# Binder variants against mouse Tudor-interacting repair regulator protein

The binder covers a surface of mouse Tudor-interacting repair regulator protein where an exposed strand edge runs beside a hydrophobic patch, with helices and loops around the rim. Nothing here is measured: all structures and outcomes are computed predictions.

Target sequence: MSTTTVPELKQISREEAMRLGPGWSHSCHAMLYAANPGQLFGRIPMRFSVLMQMRFDGLLGFPGGFVDRRFWSLEDGLNRVLGLGLGGLRLTEADYLSSHLTEGPHRVVAHLYARQLTLEQLHAVEISAVHSRDHGLEVLGLVRVPLYTQKDRVGGFPNFLSNAFVSTAKYQLLFALKVLNMMPSEKLAEALASATEKQKKALEKLLPPSS

Starting minibinder, 86 residues: GSNFFEELYKIIQWFRDEIHENSDDEEEQEKIYEEFRELLAELAEKHNVNIGVNYDKRDGGVVRIYIYDRDTGDEILSVIFRVLRR

Here is the predicted structure of the unmutated complex.
Amino acid sequence: MSTTTVPELKQISREEAMRLGPGWSHSCHAMLYAANPGQLFGRIPMRFSVLMQMRFDGLLGFPGGFVDRRFWSLEDGLNRVLGLGLGGLRLTEADYLSSHLTEGPHRVVAHLYARQLTLEQLHAVEISAVHSRDHGLEVLGLVRVPLYTQKDRVGGFPNFLSNAFVSTAKYQLLFALKVLNMMPSEKLAEALASATEKQKKALEKLLPPSS
Amino acid sequence: GSNFFEELYKIIQWFRDEIHENSDDEEEQEKIYEEFRELLAELAEKHNVNIGVNYDKRDGGVVRIYIYDRDTGDEILSVIFRVLRR
């Protein structure tokens, strides 16, 4: 999954991540998803619903946060940060999906967990999350990611990808969809290319043509 | 070409901000909610979808917005948010 607009992050093993020194911060986030047998317009399979957060800063992200490794395992720390906000859902080591090194001046390793739920369970999580005490402090609301693409090749997932994402969330979403076989690699590339072209055209309209 | 999600996000943020600014004025809150529904109806027509809204005013207000396929009635997308902080 290589494009000019989504920097490729270096994947490391869980074991390598656990050997990182005390100068490294660990973040843990959860991708909760459910199979969705519905079809858009009677012909476009939705296949899955994926849960993400709308943040007050206008960025999209997964539920989770930083884990203080001095006191918590990755899983215990993740579950502590999630608290009761996801209906008491608890992630386990079996839900671990990946670890990636982040770019920038801060040394952060980002861990992603993925758990498949039923649609009923996903709905229960959404209801519980909006009633949590932390809702409304950093999170505006929750959204189900539109994994479909409309006939114009822009509507749905491509338009969704043109939004801004917090930290590594965009890369982690694309990575997870690929490795979990939730969307074919060629469709992922097409959606990203479409989103990139839209962003490029928008920028060009704000700037005069080069002389 | 406007991004449906970006437009929806802005409408939601506007609604929450306006209700918050008028937290002590129920009559104004009803007018704001009417405006919110009108903005959603305009969004639905622009993007050729149906939009449903459920607003439970208890416990600070919870809104769920459903986007439906016009032909099948299947839920395509949904967003849920709390209007007021606890």

Residues belong to the binder unless marked as the target's. In the starting model, the binder's third strand pairs with the exposed edge, Ser78 and Ile80 making backbone hydrogen bonds to target Arg144 and Leu142. Its first helix lays Phe5, Tyr9 and Ile12 across the patch formed by target Met54, Leu60, Leu140 and Val143. Each mutant is made from and compared with the working design, the best so far.

## 1. Ser78 to Glu

With Ser78 to Glu, the binder's predicted hold on the target is about unchanged. Serine bonds to target Arg144 through its backbone, which glutamate could also do in principle. The mutant has no reliable docked model, however, so a salt bridge to that arginine cannot be assumed. Ser78 stays.

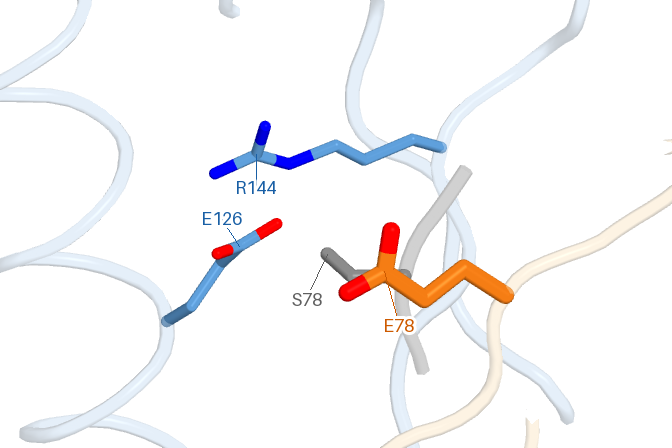
Ser78 to Glu beside target Glu126 and Arg144, with the old side chain gray, the new one orange and target residues blue. Each close-up shows one of several predicted models, with close polar atoms joined by dashes; only those that persist from model to model count as bonds in the text.

## 2. Arg64 to His

Against the working design, Arg64 to His probably loses on predicted binding. Arg64, on the second strand, forms a salt bridge with target Glu126, despite lying near the like charge of target Arg144. Histidine is shorter and mostly neutral, so it may forfeit that bridge, though the mutant's placement is uncertain. Arg64 stays.

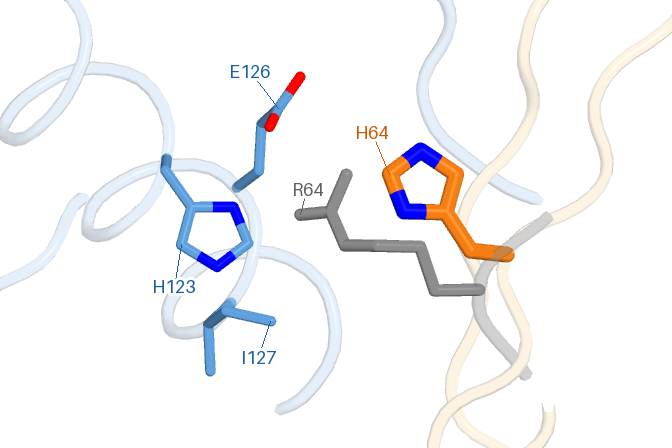
Arg64 to His near target His123, Glu126 and Ile127.

## 3. Arg64 to Leu, Val79 to Tyr, Phe81 to Leu

Predicted affinity after Arg64 to Leu, Val79 to Tyr and Phe81 to Leu is reduced. Leucine cannot replace the salt bridge of Arg64, and tyrosine may crowd the space where Val79 meets target Met54 and Val143. Phe81, further along the third strand, only grazes the target. With no dependable model of this mutant and no replacement isolated, the cause stays open. None is kept.

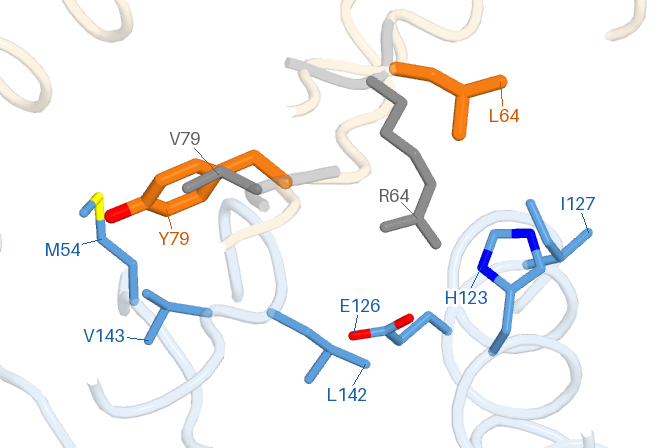
Val79 to Tyr and Arg64 to Leu among target Met54, Glu126, Leu142 and Val143.

## 4. Leu77 to Met

Leu77 to Met is predicted to make the binder far superior to the working design at binding the target. Leucine at this third-strand position rests on target Pro146, while methionine reaches target Val143 as well. Its longer, unbranched side chain plausibly follows this nonpolar surface better. Elsewhere, Asp69 gains a salt bridge with target Arg153, and His47 and Asp74 settle against target Val154 and Arg47, respectively. Met77 is carried forward.

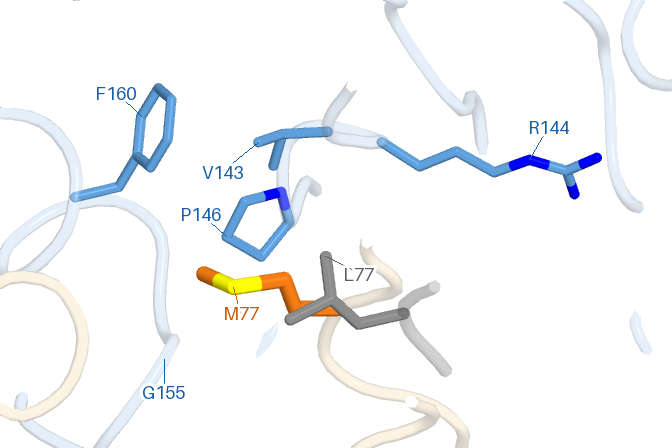
Leu77 to Met with target Val143, Pro146 and Phe160.

## 5. Glu34 to Gln

With Glu34 to Gln, the modelled hold on the target stays much the same. Neither residue at this second-helix position makes a lasting target contact, which may explain why the charge is dispensable. Contacts shift elsewhere, with Asp69 leaving target Arg153 and meeting target Gln150, to no net benefit. Glu34 stays.

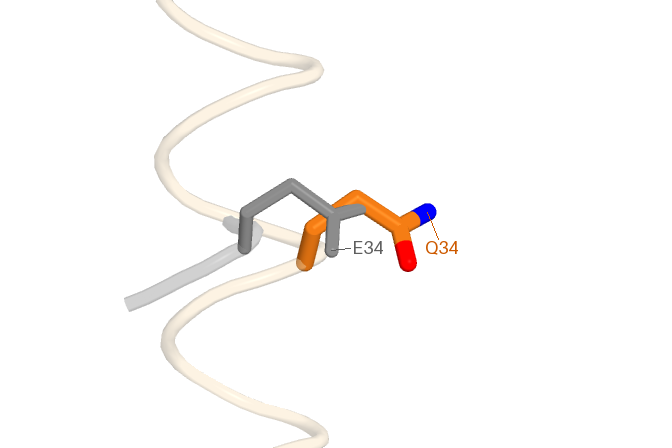
Glu34 to Gln, with no target residue close enough to draw.

## 6. Asp74 to Ile

Against the working design, Asp74 to Ile wins on predicted binding. The loop aspartate forms a salt bridge with target Arg47. Isoleucine gives that up but lies against both target Arg47 and Tyr148, and covering an aromatic ring may be worth more than a charge pair that competes with water. Asp69 and Thr72 also gain hydrogen bonds to target Tyr148, while Asp69 loses its bridge to target Arg153. Ile74 joins Met77 in the working design.

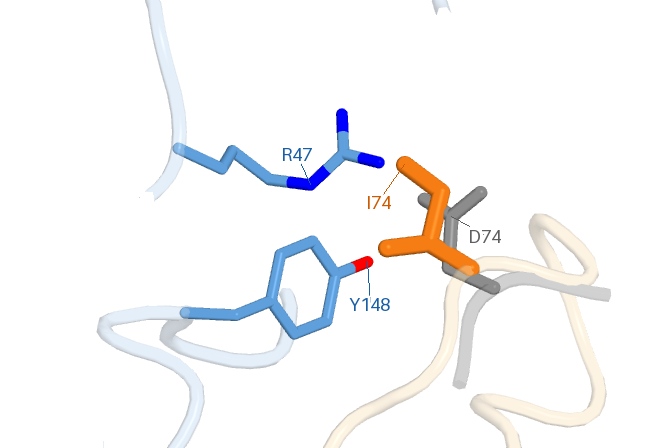
Asp74 to Ile beside target Arg47 and Tyr148.

## 7. Asn3 to Thr

Computed affinity after Asn3 to Thr is essentially unchanged. Asn3, just ahead of the first helix, only brushes target Asn159. Threonine sits against target Ser162 and Asn163 and hydrogen-bonds to the latter, while the Phe4 backbone bonds to target Asn159. These added contacts bring no clear gain, perhaps because polar groups must shed water to make them. The replacement is not taken up here.

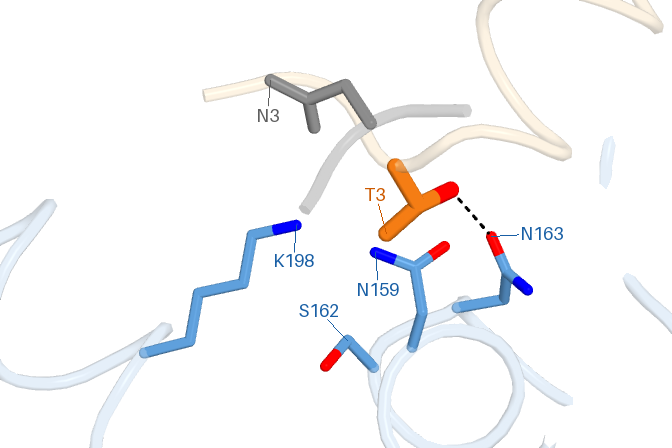
Asn3 to Thr near target Asn159, Ser162 and Asn163.

## 8. Asn3 to Thr, Glu6 to Gln, Tyr9 to Phe

Together, Asn3 to Thr, Glu6 to Gln and Tyr9 to Phe are expected to make binding inferior to that of the working design. Thr3 again bonds to target Asn163, while position 6 in the first helix loses a faint contact with that residue. Phe9 still covers target Met54 and Leu140, but lacks the hydrogen bonds that tyrosine makes to the backbone of target Arg55 and Phe56. Their loss is a plausible cause, though it cannot be separated from the removal of the Glu6 charge. The mutant is set aside.

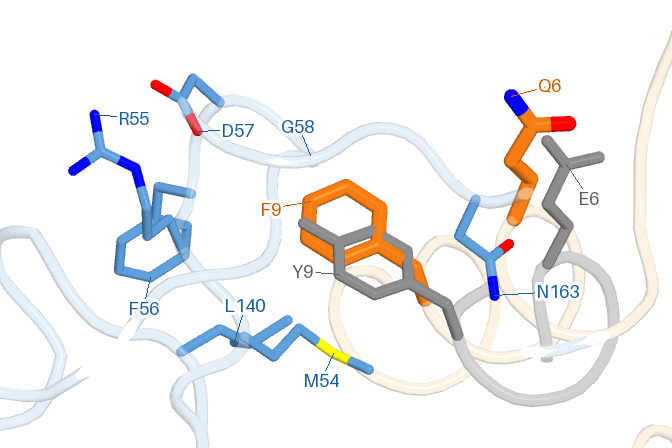
Tyr9 to Phe and Glu6 to Gln with target Met54, Arg55, Phe56, Leu140 and Asn163.

## 9. Ser2 to Met, Asn3 to Thr, Phe5 to Leu

With Ser2 to Met, Asn3 to Thr and Phe5 to Leu, the predicted hold on the target tightens. Ser2 skims target Lys198, whereas Met2 finds no stable partner, and Thr3 repeats its contacts with target Ser162 and Asn163. Leu5 touches the same residues as phenylalanine: target Met54, Leu60, Phe160 and Asn163. Since Thr3 alone makes little difference, a better fit of the smaller leucine is one reading, but the credit belongs to the group. All three are carried forward.

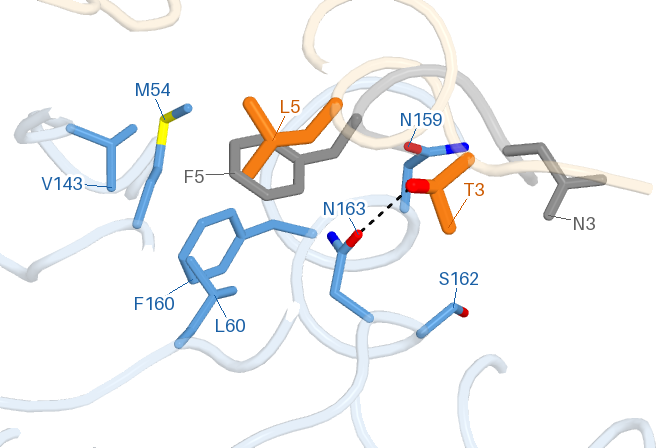
Phe5 to Leu and Asn3 to Thr among target Met54, Leu60, Phe160, Ser162 and Asn163.

## 10. Ser78 to His

Against the working design, Ser78 to His loses on computed binding. Histidine keeps the backbone pairing with target Arg144 and adds packing and another hydrogen bond there. In the first helix, however, Phe4, Ile12 and Arg16 lose their respective contacts with target Asn159, Leu140 and Phe56. The ring may gain locally at the expense of how the whole binder sits. Ser78 stays.

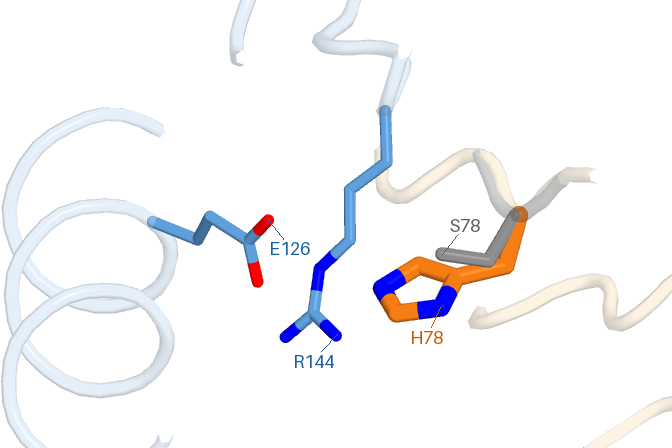
Ser78 to His beside target Glu126 and Arg144.

## 11. Tyr9 to His, Ile76 to Leu, Arg86 to Asn

Expected affinity after Tyr9 to His, Ile76 to Leu and Arg86 to Asn is about the same. Like tyrosine, His9 touches target Leu140 and bonds to the backbone of target Phe56, suggesting that another polar ring can serve. Leu76 keeps the third strand's contacts with target Tyr148 and Gln150. At the chain's end, where arginine hardly meets the target, Asn86 bonds to the backbone around target His131, without a net gain for the mutant. None is kept.

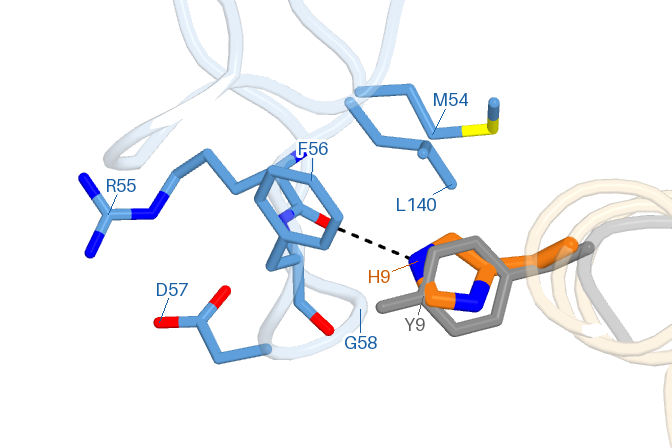
Tyr9 to His with target Met54, Arg55, Phe56, Gly58 and Leu140.

## 12. Leu5 to Asn, Val62 to Glu, Arg64 to Asn

In predicted binding, Leu5 to Asn, Val62 to Glu and Arg64 to Asn leave the binder far inferior to the working design. No trustworthy pose emerges, so only the old contacts offer clues. Leu5 occupies the hydrophobic patch and Val62, on the second strand, rests on target Val130, both unpromising sites for polar groups. Asn64 also lacks the charge to pair with target Glu126. Any of these could contribute, and all are dropped.

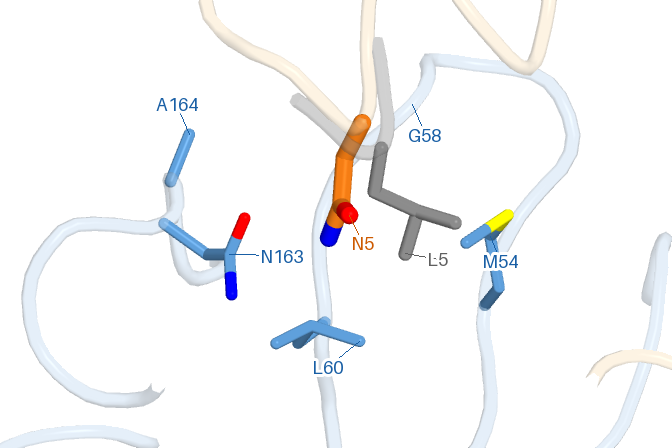
Leu5 to Asn, with the old binder laid onto the new pose, near target Met54, Leu60 and Asn163.

## 13. Gln13 to Lys

With Gln13 to Lys, the computed hold on the target is effectively unchanged. Glutamine, in the first helix, lies against target Phe56 and Leu140, and lysine retains only the first of these. Both have a flexible carbon stem with a polar tip, which may be all this position needs. Gln13 stays.

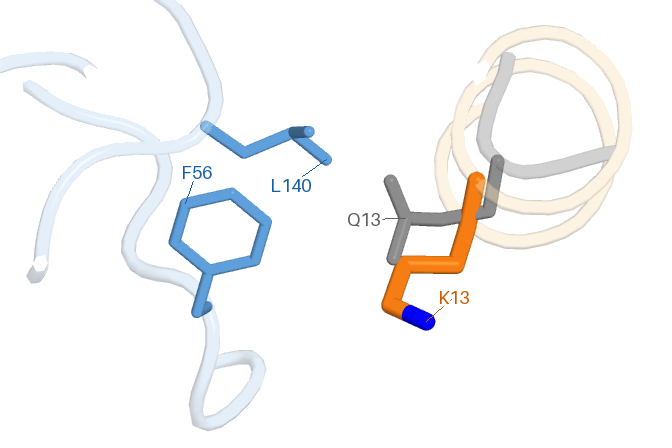
Gln13 to Lys beside target Phe56 and Leu140.

## 14. Met77 to Asp

Against the working design, Met77 to Asp loses heavily on predicted binding. Methionine covers target Pro146, whereas the aspartate mutant cannot be placed with confidence. A short, charged side chain would presumably lose that packing and be costly to bury against a nonpolar surface. This agrees with the advantage of methionine over leucine, and Met77 stays.

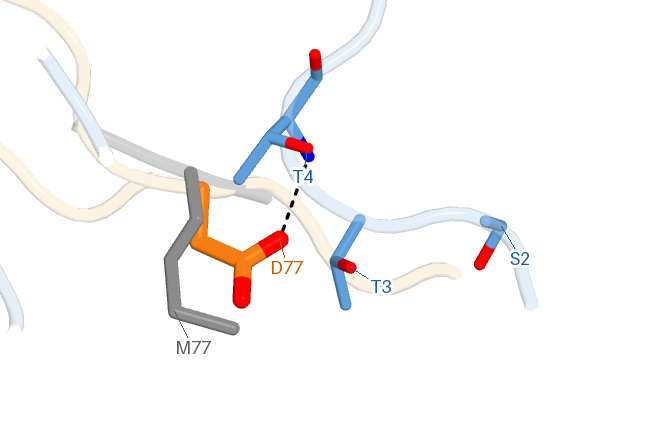
Met77 to Asp, with the old binder laid onto the new pose and target Ser2, Thr3 and Thr4 drawn.

## 15. Phe81 to Leu

Modelled affinity after Phe81 to Leu is about unchanged. Phenylalanine makes only glancing contact with target Val130, Leu140 and Gly141, while leucine rests on target Leu140. Either hydrophobic residue seems adequate. This points to positions 64 and 79 for the loss in mutant 3, although the background differs. Phe81 stays.

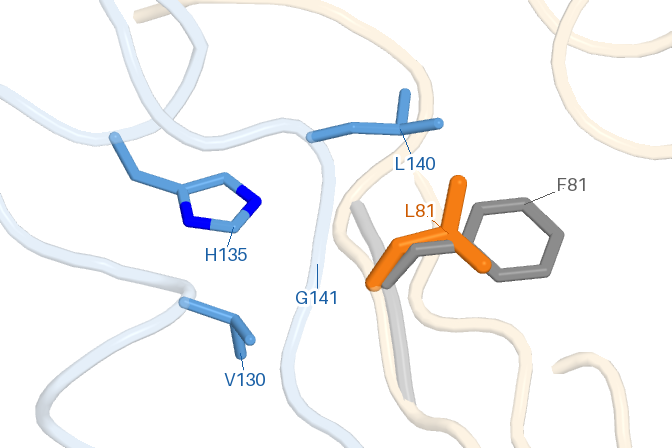
Phe81 to Leu among target Val130, His135, Leu140 and Gly141.

## 16. Glu75 to Gln

Glu75 to Gln is predicted to make binding far inferior to that of the working design. This loop glutamate only brushes target Arg47, and glutamine is similarly marginal near target Met46 and Arg144. Some first-helix contacts disappear, including that of Leu5 with target Leu60. Attraction to the target's nearby arginines may matter, but the contacts do not explain so large a loss. Glu75 stays.

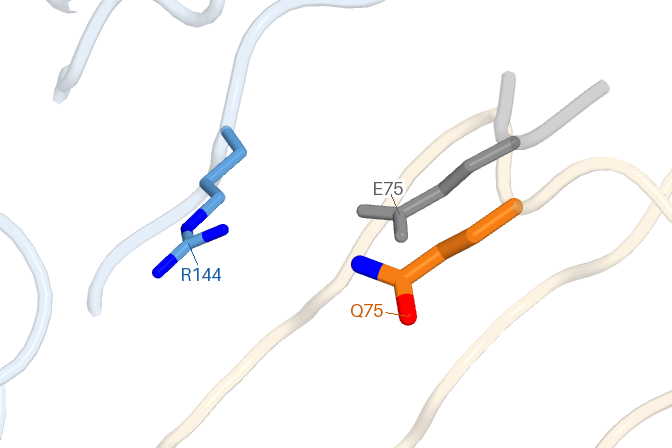
Glu75 to Gln near target Arg144.

## 17. Asp17 to Phe, His47 to Arg, Asn50 to Asp

With Asp17 to Phe, His47 to Arg and Asn50 to Asp, the expected hold on the target remains about level. Positions 17, in the first helix, and 50, in the first strand, have no persistent target contact before or after. Position 47, in the second helix, trades a faint contact with target Gln150 for one with target Asn159. These sites are probably too peripheral to matter much, and none of the replacements is kept.

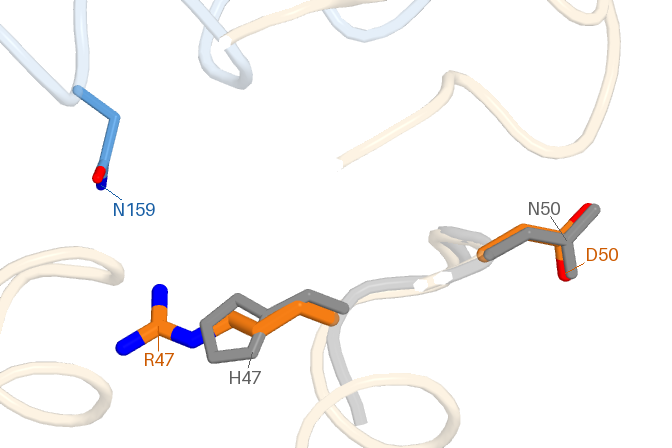
His47 to Arg and Asn50 to Asp, with target Asn159.

## 18. Ile76 to Leu

Against the working design, Ile76 to Leu ties on predicted binding. Both isomers lie against target Tyr148 and Gln150, so the position of the branch appears unimportant, consistent with mutant 11. Asp69 loses its hydrogen bond to target Tyr148 and Asp71 its salt bridge to target Lys151, while Tyr9 gains contacts with target Arg55 and Gly58. Ile76 stays.

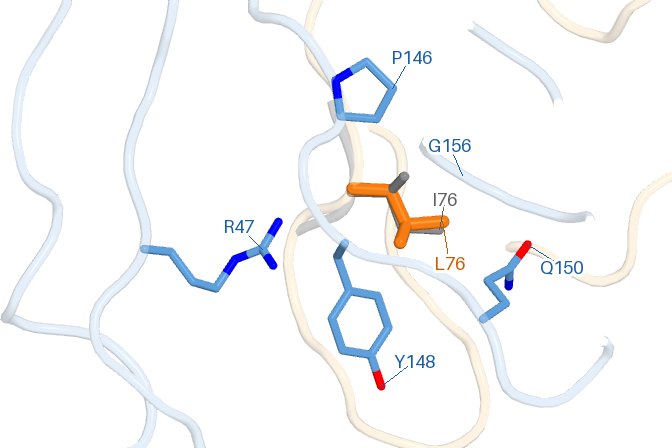
Ile76 to Leu beside target Pro146, Tyr148 and Gln150.

## What the predictions favor

The best design overall is mutant 9, predicted to bind far better than the start and modelled with a confident interface. It carries Ser2 to Met, Asn3 to Thr, Phe5 to Leu, Asp74 to Ile and Leu77 to Met.

Final sequence: GMTFLEELYKIIQWFRDEIHENSDDEEEQEKIYEEFRELLAELAEKHNVNIGVNYDKRDGGVVRIYIYDRDTGIEIMSVIFRVLRR

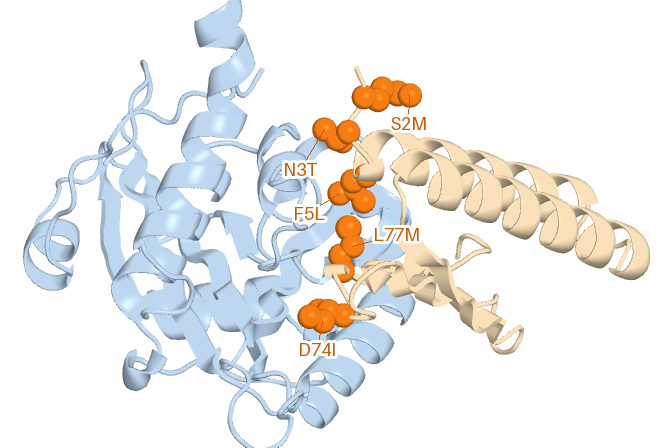
The final complex, with the target pale blue, the binder pale orange and side chains that differ from the start as orange spheres.

The predictions favor a binder strand paired with target Leu142 and Arg144 and flanked by hydrophobic side chains. The clearest preferences are flexible methionine at 77, over target Pro146, and nonpolar isoleucine at 74, against target Tyr148. Val79 and Ile80 continue the packing, while positions 76 and 81 accept leucine as well.

On the first helix, the favored arrangement puts a hydrophobic residue at 5, against target Met54 and Leu60, and a ring that can donate a hydrogen bond at 9, by the backbone of target Phe56. Both are inferred from combined replacements. On the second strand, the models support keeping Val62 on target Val130 and a long, positive side chain at 64, facing target Glu126.

The predictions argue against aspartate at 77, histidine at 78 and glutamine in place of Glu75, and less certainly against a bulky ring at 79 or polar residues at 5 and 62. Extra hydrogen bonds at the chain ends offer little evident benefit by themselves, so the paired strand and the nonpolar fit around it come first.